# Antibody replacements against a DUF2795 domain-containing protein

The target is a DUF2795 domain-containing protein from Actinomycetaceae: MREIYEQLAKGLFPIADQVRDDGESGLEELEYLYKYDPAAAISSASDTLINHDVKLPDHLYELFKQVGQPGDYLDEDFADLEEIYLRQ

The starting antibody Fv, with its heavy chain (HC) and light chain (LC) each numbered sequentially: VH: QVQLVESGGGVVQPGRSLRLSCAASGFNFMSTAMHWVRQAPGKGLEWVAVIFFDPDDTYSVDSVKGRFTISRDNSKNTLFLQMNSLRAEDTAVYYCAKQSVTPRGTPVLDVWGQGTTVTVSS VL: QSVLTQPPSVSAAPGQKVTISCSGSSSDSEKLAISWYQQLPGTAPKLLIYDNSQRPSGIPDRFSGSKSGTSTTLGITGLQTGDEADYYCGTYDTTSDSEVFGGGTKLTVL

Backbone model:
């Protein structure tokens, strides 16, 4: 599980930083939050992608799927990301 | 419901060892930084150690460095404190506490267990 | 590292207001985010205030916090005998990844 979180953060945080508005967390803020609360950091970055209707790359989709199942902390984030991913 | 339950306290002679446990439930334990805080009889709170999501990422107060080791078993939702070379000044109630990050980005200790008592005496 | 100084004790009658100060020892203390913890007799500490003035859900508004410079104050209005406890200020130092507590203040309700 830890390795999956690390790979998700490595891939997800730069995308979130690139697409974000000024009111959303940038790379430095996400990396700070990841140290102290990695699930919250991943959720924050996910919300940025969701707000901007950004489709996950295939690799990140498969990683997120492993930690976003029903009952997992990130299950609602994954549900929203999956809806965007499967569109088209 | 967040719940933390400490165990493993007892009465031991100086130089001996104890291992404290903290059973956690009701939150995402694996991704949560966890702390030990102690309180000597009639004294204030003293922070002891923290362990982060990366279990090798640990910090402790200088007075226990080299003697105490904080660790976690995420498969059992359990935090540990291995206490070696115990001294009389280690006598205290030991609390585990979970960290939360506030909206301003500040780490705080938002939930505490009820504590387990360690007495080091001849 | 920061040192947080609190008075060792305060007292007031039921229904009155009491304040408890928490003072930092260095210039960096102006930027600290102070938390307050209540420890009722024989119990574990409980988070009462975070980020100088914010209350967690379930904490009544008669508990308040404020900060001016390096000094932070916990205020308790409508004092009740059940408020008799030890109160600790604390701050997290992200440079050393440690929690720093004040020495604690014993509140007696007379």
């Amino acid at each position: 599980m830890r390795e999956i979180y690390e790979q998700l953060a490595k891939g997800l945080f730069p995308i979130a930083d690139q697409v974000r508005d000024d009111g959303e967390s940038g790379l430095e803020e996400l990396e700070y939050l990841y140290k102290y609360d990695p699930a919250a950091a991943i959720s924050s970055a996910s919300d940025t992608l969701i707000n901007h209707d950004v489709k996950l790359p295939d690799h990140l989709y498969e990683l997120f799927k492993q930690v976003g199942q029903p009952g997992d902390y990130l299950d609602e984030d994954f549900a929203d990301l999956e809806e965007i991913y499967l569109r088209q | 419901q967040v719940q933390l339950v400490e165990s493993g306290g007892g009465v031991v002679q100086p130089g001996r060892s104890l291992r404290l446990s903290c059973a956690a439930s009701g939150f995402n334990f694996m991704s949560t930084a966890m702390h030990w805080v102690r309180q000597a009889p009639g004294k204030g709170l003293e922070w002891v150690a923290v362990i982060f999501f990366d279990p090798d990422d640990t910090y402790s107060v200088d007075s226990v460095k080299g003697r105490f080791t904080i660790s976690r078993d995420n498969s059992k939702n359990t935090l540990f404190l291995q206490m070696n070379s115990l001294r009389a000044e280690d006598t205290a109630v030991y609390y585990c506490a979970k960290q939360s990050v506030t909206p301003r980005g500040t780490p705080v200790l938002d939930v505490w267990g009820q504590g387990t008592t360690v007495t080091v005496s001849s | 590292q920061s040192v947080l100084t609190q008075p060792p004790s305060v007292s007031a009658a039921p229904g009155q207001k009491v304040t408890i100060s928490c003072s930092g020892s260095s210039s960096d203390s102006e930027k600290l985010a102070i938390s307050w913890y209540q420890q009722l007799p024989g119990t574990a500490p409980k988070l009462l205030i975070y980020d100088n003035s914010q209350r967690p859900s379930g904490i009544p508004d008669r508990f308040s916090g404020s900060k001016s410079g390096t000094s932070t104050t916990l205020g308790i209005t409508g004092l009740q005998t059940g408020d008799e406890a030890d109160y600790y200020c604390g701050t997290y130092d992200t440079t050393s990844d440690s929690e720093v507590f004040g020495g604690g203040t014993k509140l007696t309700v007379l």

Every structure and outcome here is a computed prediction, unconfirmed by experiment.

## Round 1: HC N28->L / HC F52->D

Is predicted binding stronger or weaker with HC N28->L / HC F52->D?

Result: Much weaker, so the starting design remains the current lead. HC N28 originally rests against target Y73, and HC F52 against target K35 and Y36. The variant cannot be placed reliably. Trading an aromatic ring for a short, charged side chain probably costs packing, though either replacement could be responsible.

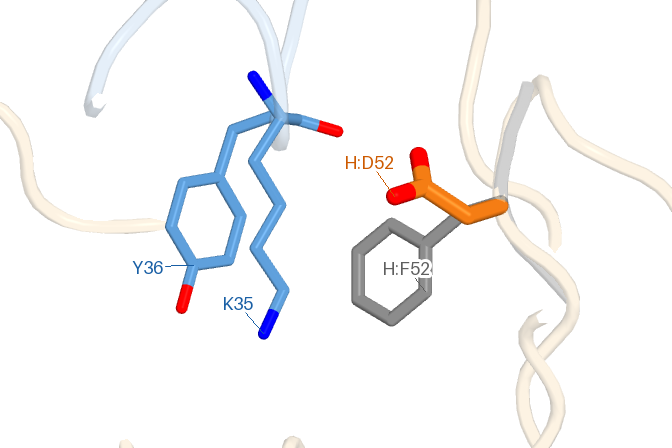
HC F52->D near target K35 and Y36, overlaid on the earlier pose, with the old side chain gray, the new one orange and target residues blue. These views use one predicted model apiece and draw its polar contacts as dashes; only those that persist from model to model count as bonds in the text.

## Round 2: HC M30->K / HC P107->Y

Does HC M30->K / HC P107->Y tend to improve or spoil predicted binding?

Result: It spoils it badly, and both replacements are dropped. In the current lead, HC M30 touches target M1 and HC P107 touches target Y36. No dependable pose emerges for the variant, perhaps because lysine brings charge to a nonpolar contact or because tyrosine needs too much room.

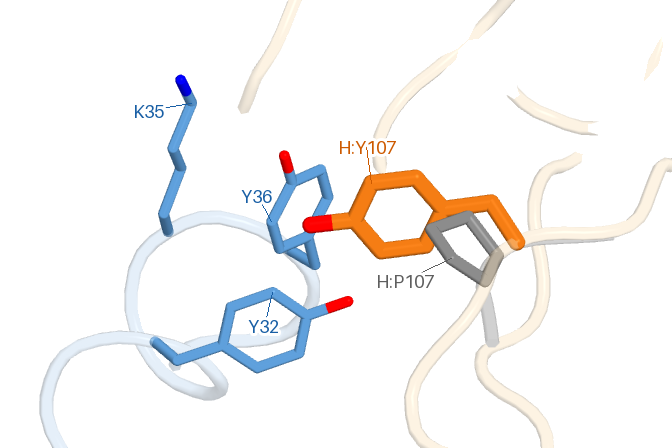
HC P107->Y overlaid on the earlier pose, with target Y32, K35 and Y36.

## Round 3: HC P107->L

What does HC P107->L do to the modelled strength of the complex?

Result: It strengthens it, and the variant becomes the current lead. Like proline, leucine lies against target Y36, and its flexible nonpolar side chain may fit that ring better. In another loop, HC S31 gains hydrogen bonds to target D37 and the backbone of target A39.

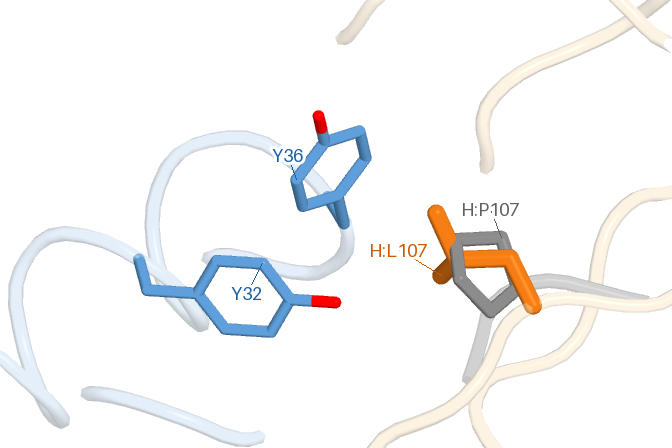
HC P107->L with target Y32 and Y36.

## Round 4: HC M30->A / LC K31->D

Which word fits the predicted binding of HC M30->A / LC K31->D: stronger or weaker?

Result: Weaker, by a wide margin, and the current lead stands. HC M30 reaches target M1 and Y5, a span alanine is probably too short to cover. LC K31 has no stable target contact and the variant's placement is uncertain, so the role of the charge reversal is unclear.

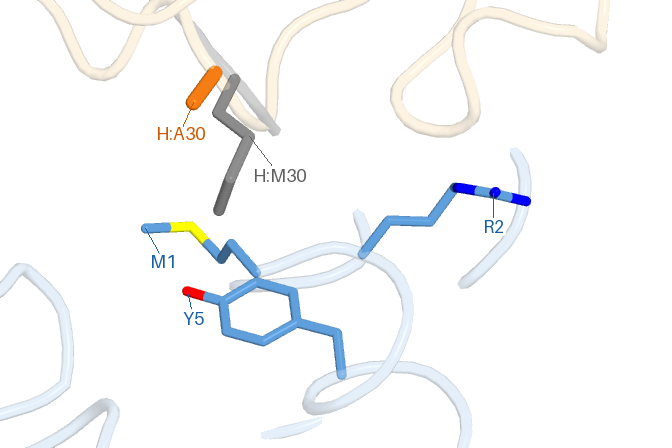
HC M30->A with target M1, R2 and Y5.

## Round 5: HC M30->F / HC G105->L

Is HC M30->F / HC G105->L expected to improve or spoil binding?

Result: It is expected to improve it, and both replacements carry forward. HC F30 keeps methionine's contacts with target M1 and Y5. In the third HC binding loop, L105 retains glycine's backbone hydrogen bond to target Y32 and adds packing against target E29, Y32 and L33. Covering more of that helix may help, as may the new ring, even though HC S31 loses touch with target P38.

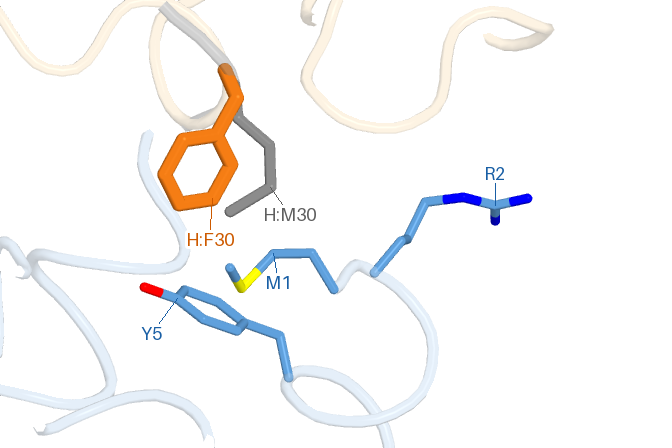
HC M30->F with target M1, R2 and Y5.

## Round 6: HC F53->Y / HC Q99->Y

How does HC F53->Y / HC Q99->Y affect the computed strength of the complex?

Result: It weakens it sharply, and neither replacement is kept. HC Y53 still meets target R2 and P38 and adds hydrogen bonds to target Y34 and the R2 backbone, but leaves target Y5. HC Y99 loses glutamine's faint contact with target Y36. HC V101 also leaves that ring, and HC L105 loses its hydrogen bond to target Y32. The new polar contacts apparently cannot repay these losses.

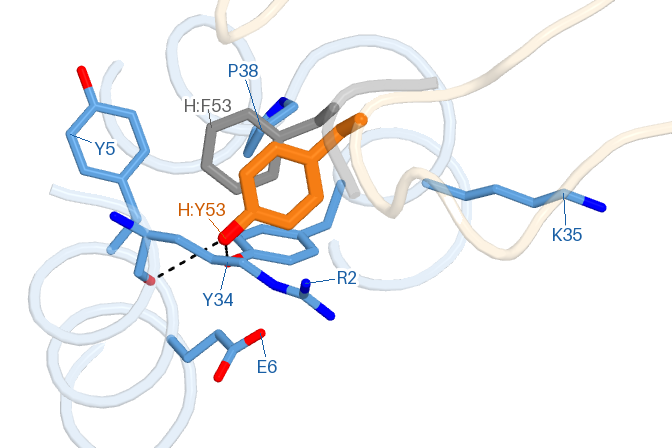
HC F53->Y with target R2, Y5, Y34 and P38.

## Round 7: HC N28->D / LC T94->V

Is modelled binding stronger or weaker after HC N28->D / LC T94->V?

Result: Far weaker, leaving the current lead unchanged. Where HC N28 sits against target Y73, aspartate only grazes target A39 and Y73. Nearby HC S31 loses its hydrogen bonds, possibly because the added charge is unwelcome near target D37. LC V94 brushes target Y32 and Y36 just as threonine does.

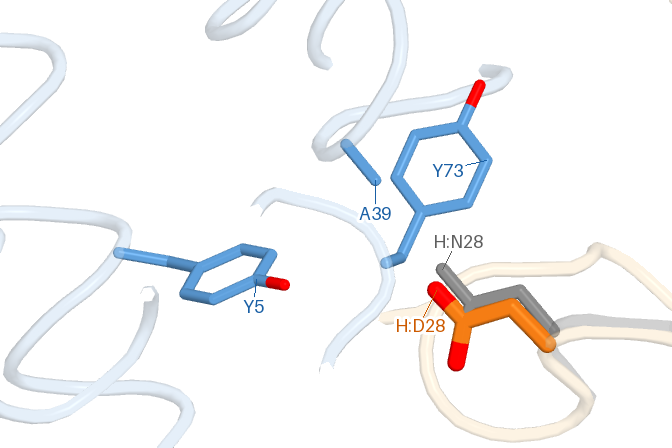
HC N28->D with target Y5, A39 and Y73.

## Round 8: HC F30->Y / HC V101->A

Does HC F30->Y / HC V101->A improve or spoil predicted binding?

Result: It spoils it severely, and the pair is discarded. HC F30 normally meets target M1 and Y5, while HC V101 meets target L33 and Y36. The variant has no trustworthy pose. Burying a hydroxyl may be costly, or alanine may leave a gap that valine fills.

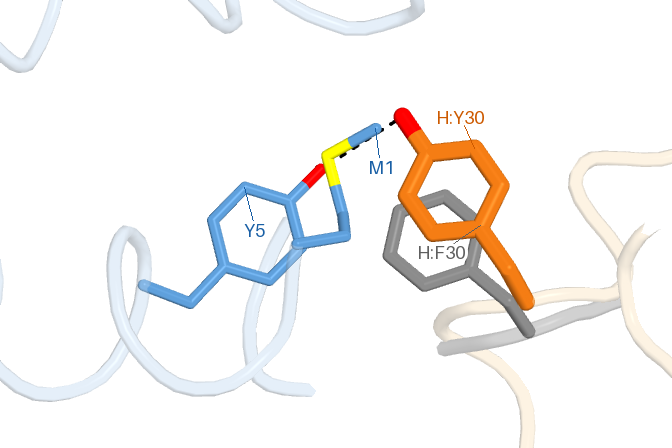
HC F30->Y with target M1 and Y5.

## Round 9: HC N28->S / HC F30->W

What does HC N28->S / HC F30->W do to the predicted strength of the complex?

Result: It weakens it greatly, so the current lead stays. HC W30 reaches target R2 as well as M1 and Y5, but HC S28 gives up asparagine's contact with target Y73. HC S31 loses its hydrogen bonds, and HC F53 shifts from target Y5 toward Y34 and K35. Either the bulkier ring or the shorter serine could unsettle these neighbors.

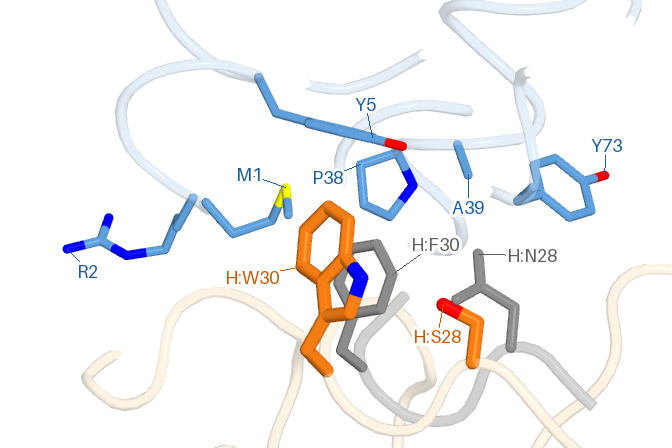
HC N28->S / HC F30->W with target M1, R2, Y5 and Y73.

## Round 10: HC N28->F / HC F53->W

Pick the word for the predicted binding of HC N28->F / HC F53->W: stronger or weaker?

Result: Stronger, and this becomes the current lead. HC F28 keeps the contact with target Y73 and extends to A39, a nonpolar surface that plausibly suits a ring. HC W53 holds target R2 and P38 while exchanging Y5 for E6 and Y34. HC S31 gains packing against target P38 and A39, although HC V101 leaves target Y36. Neither replacement can be credited alone.

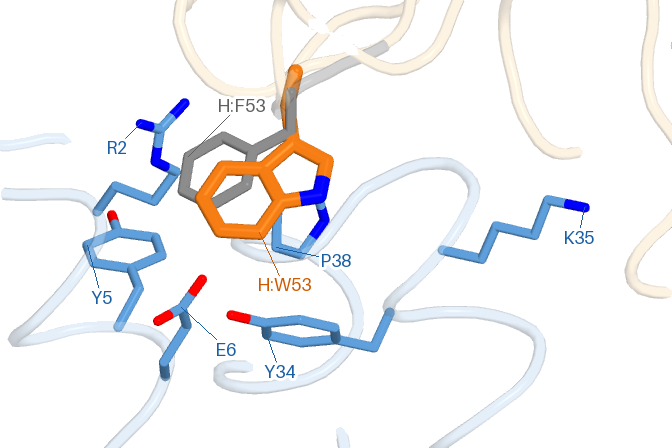
HC F53->W with target R2, Y5, E6, Y34 and P38.

## Round 11: HC F30->A / HC L105->P

Does HC F30->A / HC L105->P tend to improve or spoil modelled binding?

Result: It spoils it badly, and neither replacement survives. HC A30 loses phenylalanine's hold on target M1, R2 and Y5. HC P105 still touches target Y32, but lacks leucine's backbone hydrogen bond to it and its reach to target E29 and L33. Smaller side chains and proline's constrained backbone, which has no amide hydrogen, are likely explanations.

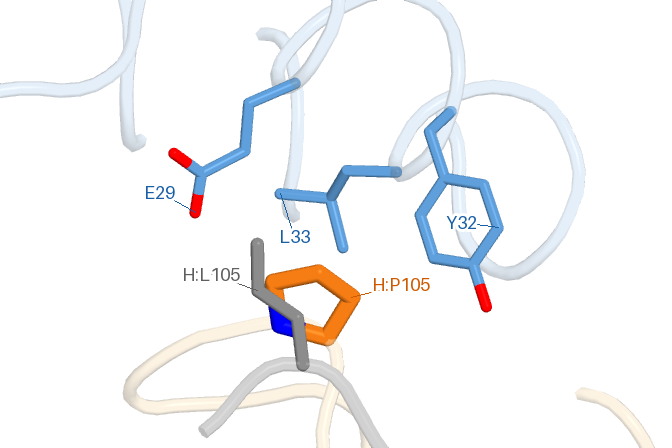
HC L105->P with target E29, Y32 and L33.

## Round 12: HC F28->L / LC T94->L

What happens to the computed strength of the complex with HC F28->L / LC T94->L?

Result: It falls, and the current lead is retained. HC L28 keeps target Y73 but loses target A39, against which HC S31 also stops packing. LC L94 turns threonine's light touch on target Y32 and Y36 into fuller contact, which seems insufficient to compensate.

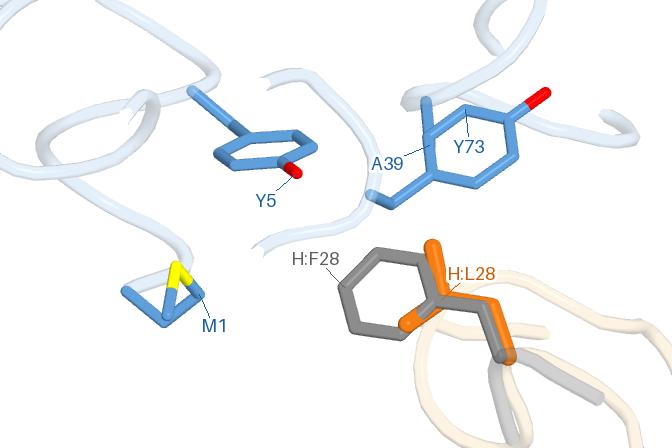
HC F28->L with target M1, Y5, A39 and Y73.

## Round 13: HC A33->V / HC W53->F

Is predicted binding stronger or weaker with HC A33->V / HC W53->F?

Result: Stronger, and both replacements enter the current lead. HC V33 settles against target Y36, which alanine hardly reaches, perhaps filling a small gap. The restored HC F53 trades target E6 and Y34 for Y5. HC F52 regains target K35 and HC V101 regains target Y36, while HC S31 leaves target P38. The gain may come from either replacement, but tryptophan is evidently dispensable.

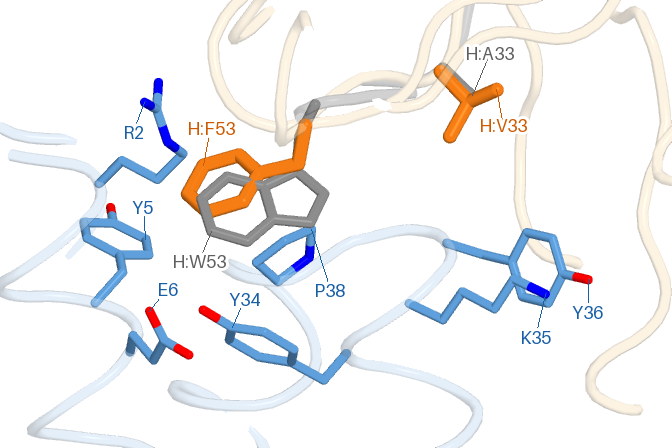
HC A33->V / HC W53->F with target R2, Y5, Y36 and P38.

## Round 14: HC Q99->D / HC L105->G

Should HC Q99->D / HC L105->G be expected to improve or spoil binding?

Result: It is predicted to spoil it severely, and the pair is set aside. No reliable arrangement of the complex emerges. Glycine removes the side chain that HC L105 lays against target E29 and Y32. Aspartate puts a charge where HC Q99 skims target Y36, which may also be unfavorable.

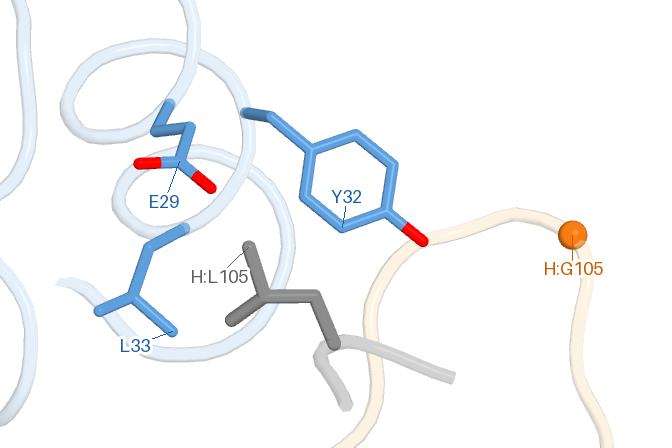
HC L105->G overlaid on the earlier pose, with target E29, Y32 and L33.

## Round 15: HC F28->M / LC Y92->V

What does HC F28->M / LC Y92->V do to the modelled strength of the complex?

Result: It weakens it greatly, so the current lead holds. HC M28 keeps target Y73 but not A39, and HC S31 loses its hydrogen bonds. LC V92 lacks tyrosine's contact with target Y36. Both replacements remove an aromatic ring, and the lost packing at either site could explain the decline.

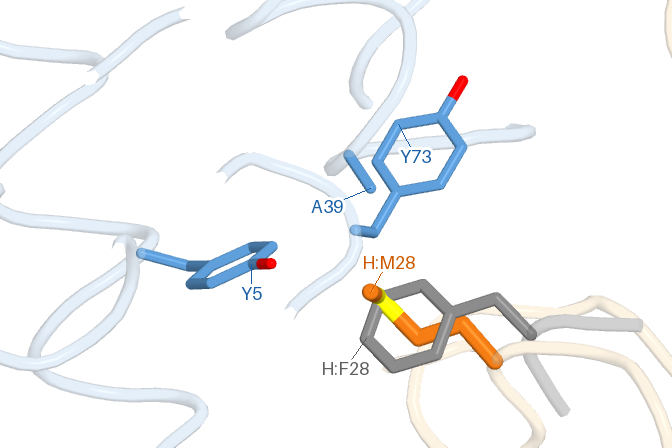
HC F28->M with target Y5, A39 and Y73.

## Which design comes out best?

The round 13 design does, with a confidently modelled interface and far better predicted binding than the start. It carries HC N28->F / HC M30->F / HC A33->V / HC G105->L / HC P107->L.

Its sequence: VH: QVQLVESGGGVVQPGRSLRLSCAASGFFFFSTVMHWVRQAPGKGLEWVAVIFFDPDDTYSVDSVKGRFTISRDNSKNTLFLQMNSLRAEDTAVYYCAKQSVTPRLTLVLDVWGQGTTVTVSS VL: QSVLTQPPSVSAAPGQKVTISCSGSSSDSEKLAISWYQQLPGTAPKLLIYDNSQRPSGIPDRFSGSKSGTSTTLGITGLQTGDEADYYCGTYDTTSDSEVFGGGTKLTVL

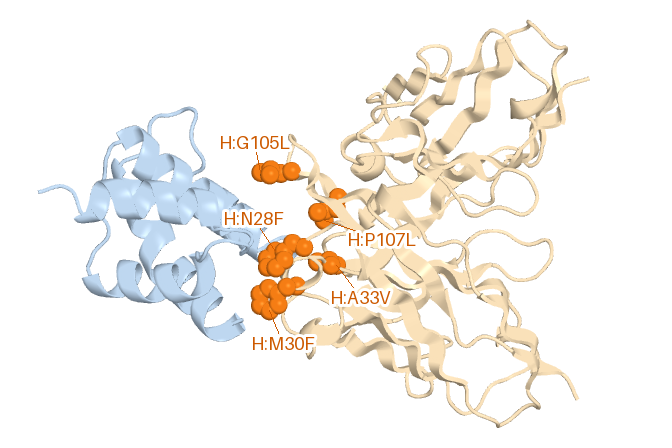
The whole final complex, with the target pale blue, the binder pale orange and side chains that differ from the start as orange spheres.

## What does this target want from a binder?

The predictions favor a nonpolar surround for target Y36, built from aliphatic HC V33, V101 and L107 and aromatic HC F52 and LC Y92. LC D97 adds a hydrogen bond to that tyrosine and a salt bridge to target K35. Alongside, leucine at HC 105 covers target E29 and Y32 while preserving a backbone hydrogen bond.

They also favor phenylalanine at HC 28 against target A39 and Y73, at HC 30 against target M1, R2 and Y5, and at HC 53 against target R2, Y5 and P38, where tryptophan also appears tolerated. Small, polar HC S31 hydrogen-bonds to target D37 and the A39 backbone in every improved design.

The predictions discourage shrinking these packing residues, introducing charge at HC 28, 30, 52 or 99, and placing proline at HC 105. Bulk alone is not enough, since variants with tyrosine at HC 30, 53, 99 or 107, or tryptophan at HC 30, all fare poorly. Only HC P107->L is tested alone, so the other preferences are inferred from paired replacements and modelled contacts.